User: This site on Achromobacter valyl-tRNA synthetase mixes greasy helical surfaces with acidic and basic side chains. How does an 86-residue minibinder cover the first while accommodating the second?

Target: MYLRLISTAVALAATSAVFGASVSAEDRKACSVTSSLGKTVMQARQAGMPMSELMDVFSKPGRADDGEFGRSLVDWAFEDPRYSTEEAKERAIRDFENEVYRACYQRAKERASQK

Starting binder: MSDRSDDRRSRRDRPRDRFLDDLDDFLDRVDSPASEGDSSVDKILRQLKKPASELRKFLRNRSGGDDRDRRDRDDRADDDRRRDRD

Expert: It lays its third and fourth helices against the site, and each mutation of the binder tests that fit against the parent, the best design so far. All structures and binding changes here are predictions, not measurements.

User: Is the F19R variant expected to bind less well than the parent?

Expert: Yes, far weaker binding is predicted. Phe19, on the binder's third helix, nestles among the target's Phe69, Ser72, Leu73, Trp76 and Val100. With arginine there, no reliable bound arrangement emerges, probably because this largely nonpolar patch cannot compensate for burying a charge.

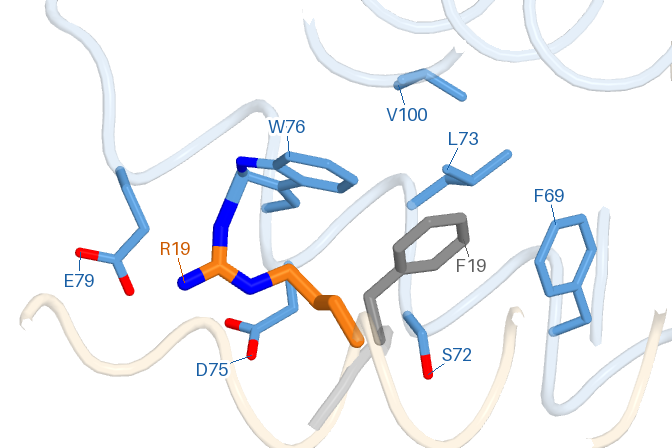
F19R near target Phe69, Leu73 and Trp76, with the old side chain gray, the new one orange and target residues blue. These views use one predicted model apiece and draw its polar contacts as dashes; a bond that most other predictions lack is treated as absent in the text.

User: How would D24P change the interaction with the target?

Expert: It is predicted to weaken it greatly. The binder's Asp24 forms a salt bridge with target Arg107, whereas proline only grazes Arg111. The binder's Asp22 also loses its hydrogen bond to target Ser72. Proline lacks a backbone NH, so it may distort the third helix besides removing the charge.

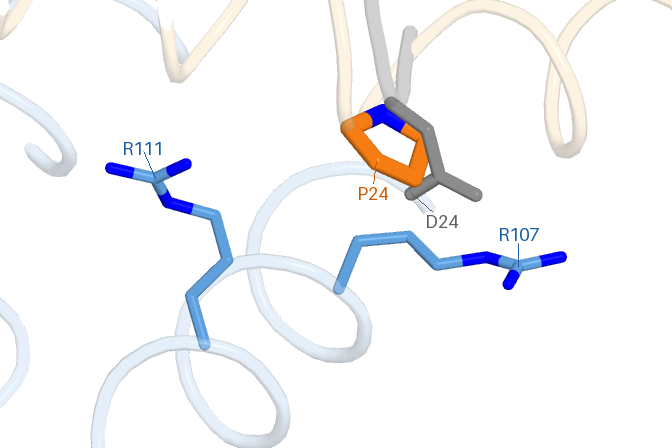
D24P beside target Arg107 and Arg111.

User: Should L45N+E54Y go into the affinity-maturation round?

Expert: No; it seems to undermine predicted binding. Both positions lie on the binder's fourth helix. Leu45 rests on target Lys29 and Ala30, while asparagine touches Val33 instead. Glu54 pairs with target Lys60 and Arg63, while tyrosine leans on Val57. Lost nonpolar contact, lost charge pairing or both could be responsible.

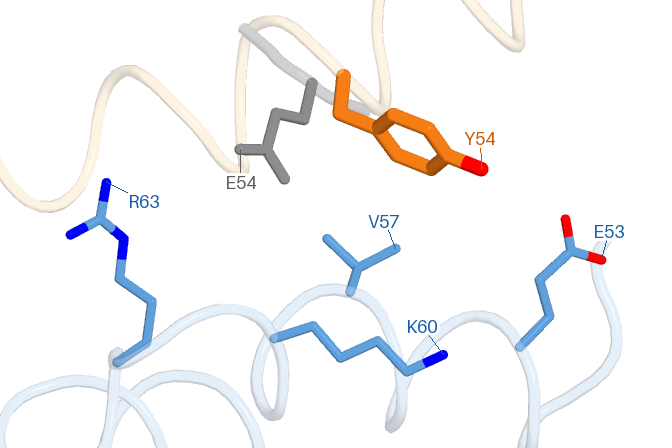
E54Y with target Val57, Lys60 and Arg63.

User: Is R29E+E54L predicted to bind less well than the parent?

Expert: No, comparable binding is expected. Arg29, on the third helix, only brushes target Asp65, and glutamate puts a like charge near it. Leucine at 54 gives up both salt bridges and scarcely reaches target Arg63. Those bridges therefore look dispensable, unless the two mutations offset each other. The parent stays.

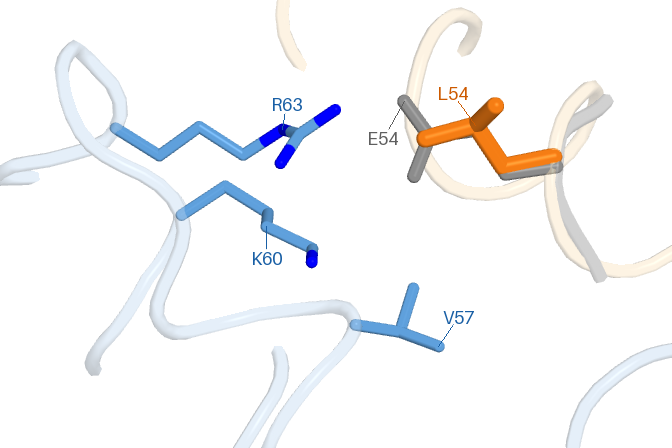
E54L with target Val57, Lys60 and Arg63.

User: What would L23F+L55N do to the interaction?

Expert: It would weaken it severely, by prediction. Leu23, on the third helix, fits against target Phe69, Cys104 and Arg107. Leu55, on the fourth, sits among target Thr40, Val41, Met49, Leu54, Val57 and Phe58. The variant finds no dependable placement. Phenylalanine may crowd the first site, and asparagine may be too polar for the second, but their effects cannot be separated.

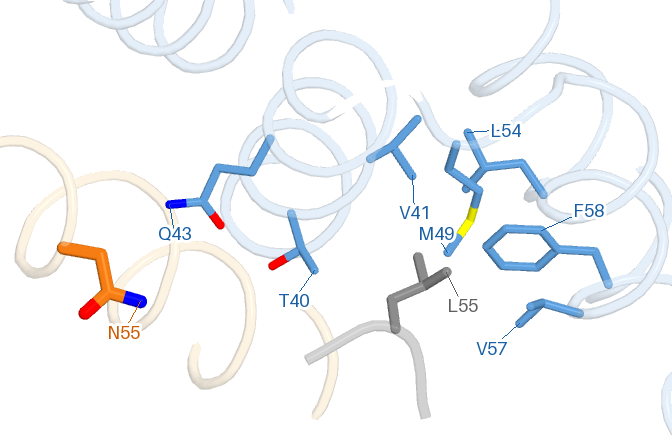
L55N among target Val41, Leu54, Val57 and Phe58, with the variant laid onto the parent's pose.

User: Does P15A+F19R belong in affinity maturation?

Expert: No; predicted binding falls sharply. Pro15, on the third helix, lies against target Asp75, Trp76 and Glu79, and Phe19 occupies the neighboring aromatic patch. With both replaced, the complex is too uncertain to assign contacts. F19R alone does comparable damage, so this says little about alanine at 15.

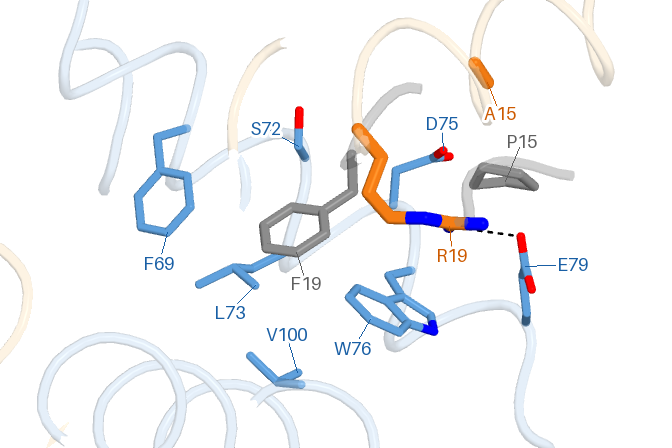
P15A+F19R near target Phe69, Asp75, Trp76 and Glu79.

User: Is weaker binding expected from F26N?

Expert: Yes, much weaker binding is predicted. The binder's Phe26, further along the third helix, spans target Ala30 and Phe69. Asparagine leaves the binder without a convincing docked position. A small polar amide presumably cannot replace the ring's broad nonpolar face.

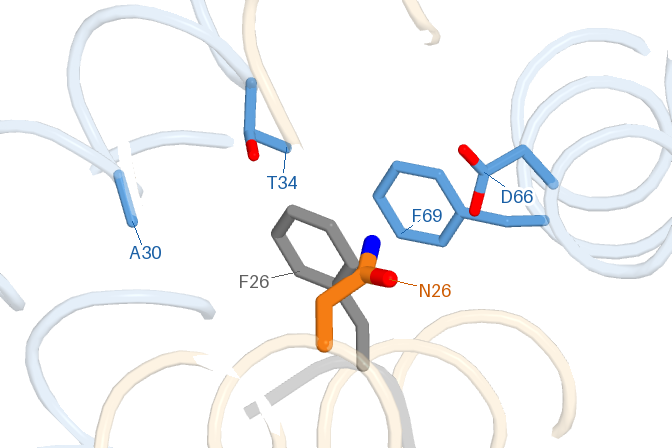
F26N near target Ala30 and Phe69.

User: How would L45F+L55R affect the interaction?

Expert: It is predicted to weaken it drastically. The mutations add bulk where Leu45 meets target Lys29 and Ala30, and put a charge where Leu55 enters the pocket around target Val41 and Phe58. No trustworthy complex results. Both polar replacements of Leu55 fit a need for hydrophobicity there, though each comes with a second mutation.

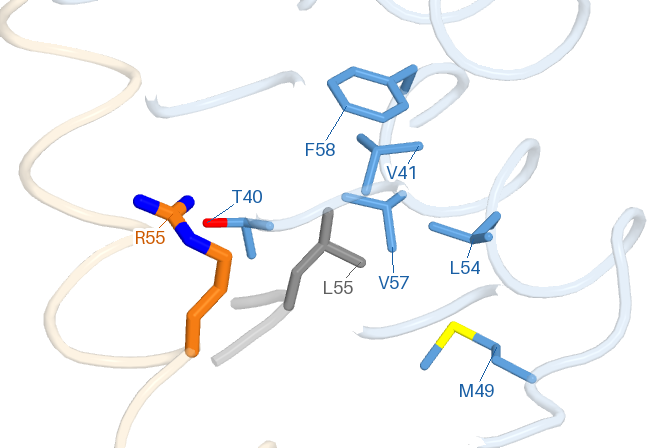
L55R among target Val41, Met49, Leu54 and Phe58, with the variant superimposed on the parent's pose.

User: Should F26H go into the maturation round?

Expert: No; it seems to undermine binding badly in the model. Histidine keeps the contact with target Phe69 but loses Ala30, and the binder's Leu27 loses its backbone hydrogen bond with target Arg111. New salt bridges to target Arg107 and Arg111 do not make up the difference. Taken with F26N, this suggests that position 26 needs phenylalanine's size and hydrophobicity, and that just any ring will not do.

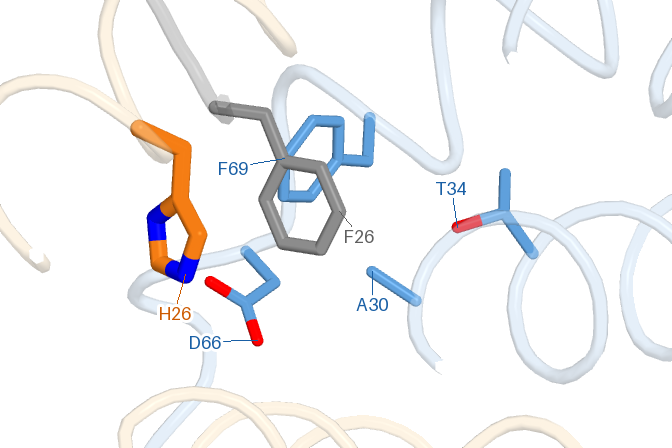
F26H near target Ala30 and Phe69.

User: Would L27M be expected to bind less well than the parent?

Expert: Yes, weaker binding is predicted. Leu27, on the third helix, contacts target Arg107, Ala108 and Arg111. With methionine the binder shifts, and the new side chain only skims target Ala30, while the binder's Leu23 slips off target Cys104. Both side chains are nonpolar, so leucine's branched shape may be what holds the helix in place.

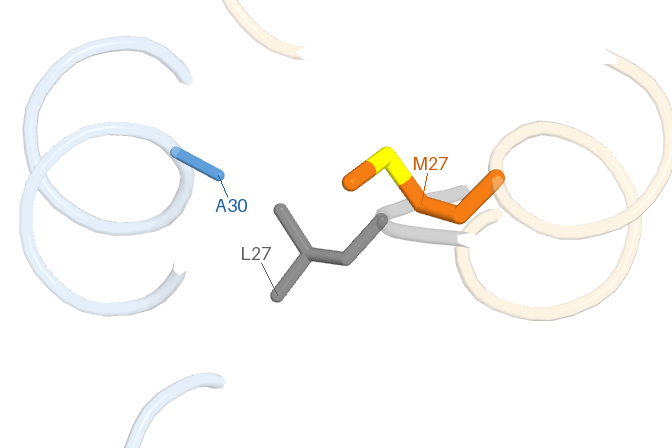
L27M near target Ala30, with the parent laid onto the new pose.

User: How would R16E+R62W change the interaction?

Expert: It would weaken it, according to the prediction. On the third helix, glutamate keeps Arg16's contact with target Trp76 but sits near the like-charged Glu99. On the fourth, Arg62 has no stable partner, whereas tryptophan covers the target from Ala47 to Pro50 and hydrogen-bonds to the Ala47 backbone. The binder's Arg56 loses its hydrogen bond to target Ser36. Repulsion may outweigh the added packing, but neither mutation is tested alone.

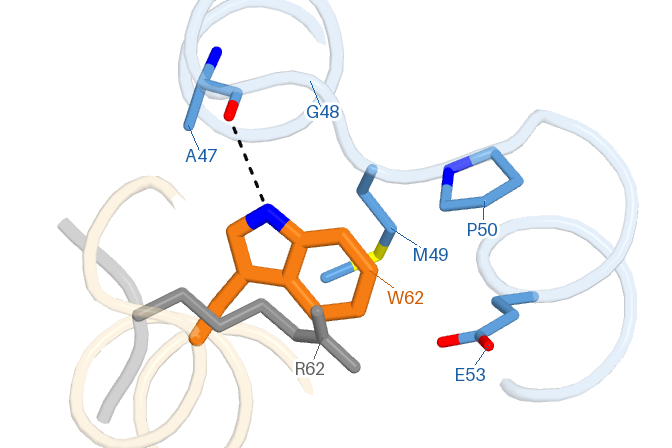
R62W beside target Ala47, Gly48, Met49 and Pro50.

User: Should F58R go into affinity maturation?

Expert: Yes; it seems to boost predicted binding. The binder's Phe58, on the fourth helix, touches only target Met49. Arginine forms salt bridges with target Glu53 and Asp56 and lies along Val57, despite Lys60 nearby, while the binder's Leu59 takes over the Met49 contact. A long cation apparently suits this acidic rim better than a lightly used ring. The F58R variant becomes the parent.

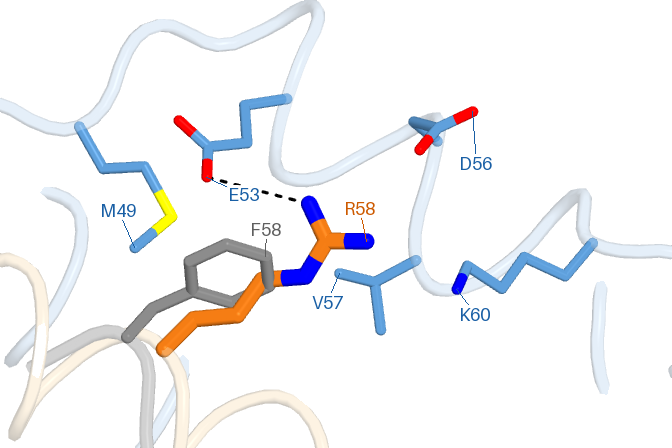
F58R with target Met49, Glu53, Asp56, Val57 and Lys60.

User: Is Q47F predicted to bind less well than this parent?

Expert: Yes, far weaker binding is expected. Gln47, on the fourth helix, rests on target Asp66. Phenylalanine keeps that contact and adds Arg63, Gly67 and Phe69. Elsewhere, the binder's Asp42 and Leu45 let go of target Lys29, and its Phe26 leaves Ala30. The ring may displace its neighbors in this setting, though the contacts do not clearly explain so large a drop.

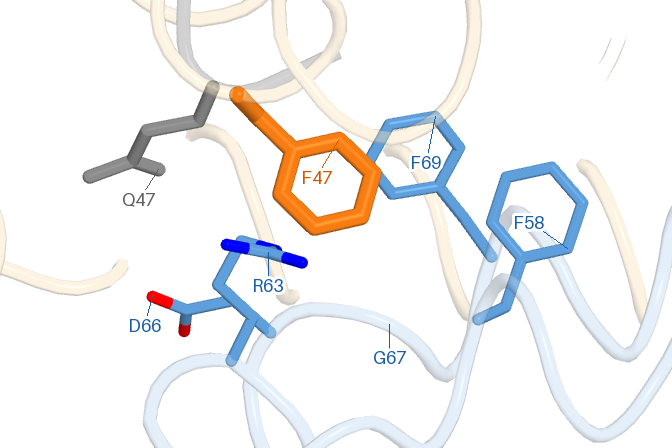
Q47F with target Arg63, Asp66, Gly67 and Phe69.

User: What would I44H+P51A do to the interaction?

Expert: It is predicted to strengthen it. Both positions are on the fourth helix. Ile44 makes no lasting contact, whereas histidine packs against target Asp66 and hydrogen-bonds to it. Alanine at 51 keeps proline's contact with target Phe58 and drops Arg63. The binder's Phe26 moves from target Ala30 to Asp66, and its Leu48 gains Leu37. The new hydrogen bond, a more regular helix without proline, or both could explain the gain. The pair joins F58R in the parent.

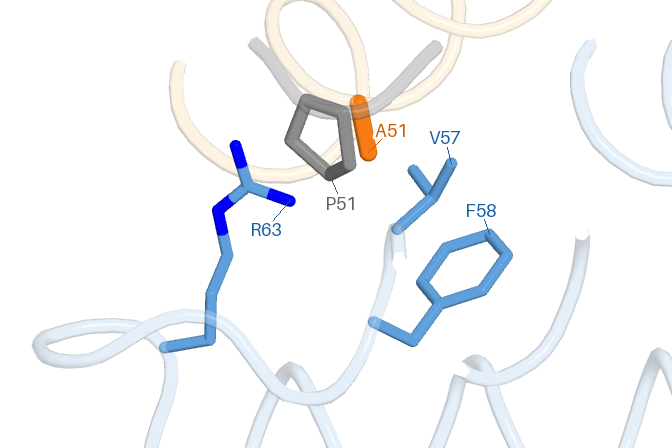
P51A near target Val57, Phe58 and Arg63.

User: On this parent, should F19R go into the maturation round?

Expert: No; it seems to cut predicted binding steeply. Arginine keeps target Trp76 and forms salt bridges with Glu79 and Glu99, but abandons Phe69, Ser72 and Leu73. The binder's Pro15 also loses its hold on target Asp75, Trp76 and Glu79. As with the earlier Arg19 variants, the likely cost is the vacated hydrophobic patch, which ion pairs do not repay.

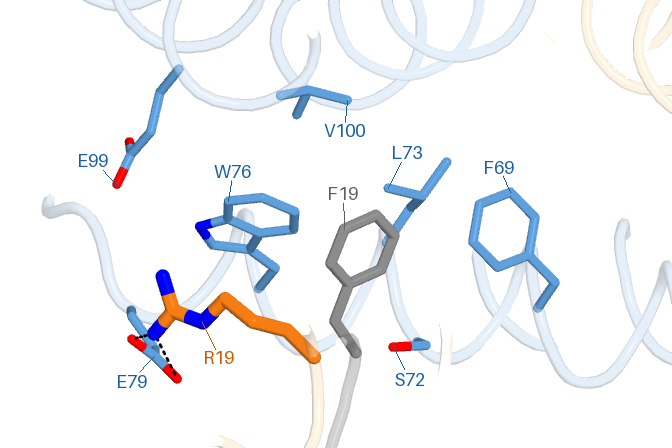
F19R with target Phe69, Leu73, Trp76, Glu79 and Glu99.

User: Would Q47F+D84M be expected to bind less well than the parent?

Expert: No, comparable binding is predicted. Phenylalanine extends Gln47's contact with target Asp66 to Lys60, Arg63 and Gly67, this time without touching Phe69. Position 84, in the binder's tail, has no persistent target contact as either residue. The cost of Q47F evidently depends on context, but I44H+P51A and D84M all distinguish this variant from the earlier one, so the cause is unresolved. Neither mutation is kept.

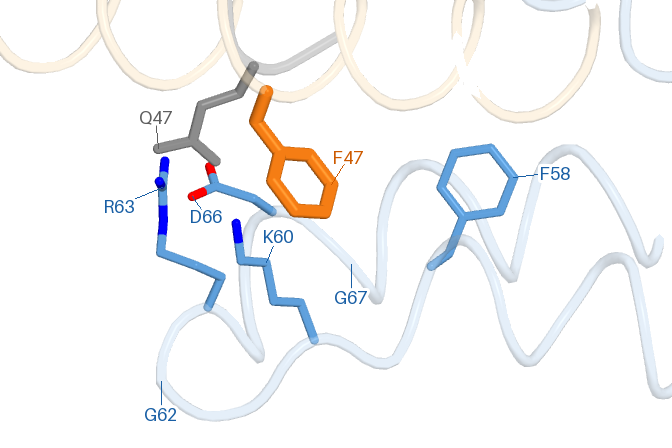
Q47F with target Lys60, Arg63, Asp66 and Gly67.

User: Which design comes out best, and what does this target want?

Expert: The best carries I44H+P51A+F58R. It has a confidently modelled interface and is predicted to bind far better than the starting design.

Its sequence: MSDRSDDRRSRRDRPRDRFLDDLDDFLDRVDSPASEGDSSVDKHLRQLKKAASELRKRLRNRSGGDDRDRRDRDDRADDDRRRDRD

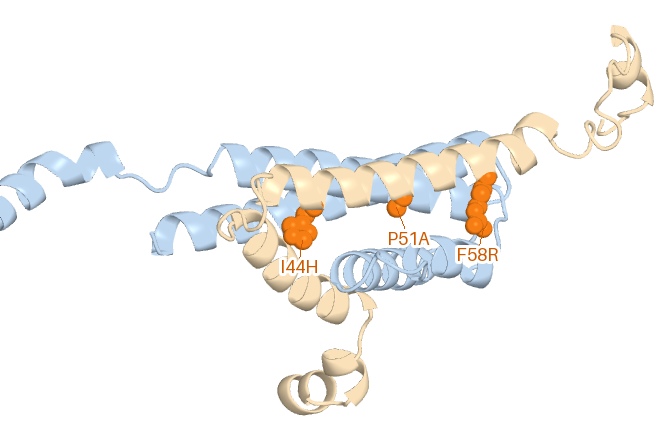
The final complex, with the target pale blue, the binder pale orange and side chains that differ from the start as orange spheres.

The predictions favor a hydrophobic face on the binder's third helix, with Phe19 against target Phe69, Leu73 and Trp76, Phe26 against Phe69, and a branched leucine at 27 by Arg111. Leu23, Leu45 and Leu55 also look worth keeping, although the evidence comes only from paired mutations.

Around that core, they favor polar side chains matched to the target's charges: Asp24 by Arg107, Arg58 by Glu53 and Asp56, and His44 by Asp66, together with alanine at 51. The binder's Glu54 appears more negotiable.

They disfavor charge at 19, smaller polar residues at 26, proline at 24 and methionine at 27, and show no benefit from phenylalanine at 47. Extra contacts do not appear to help when they cost the binder its hydrophobic anchors.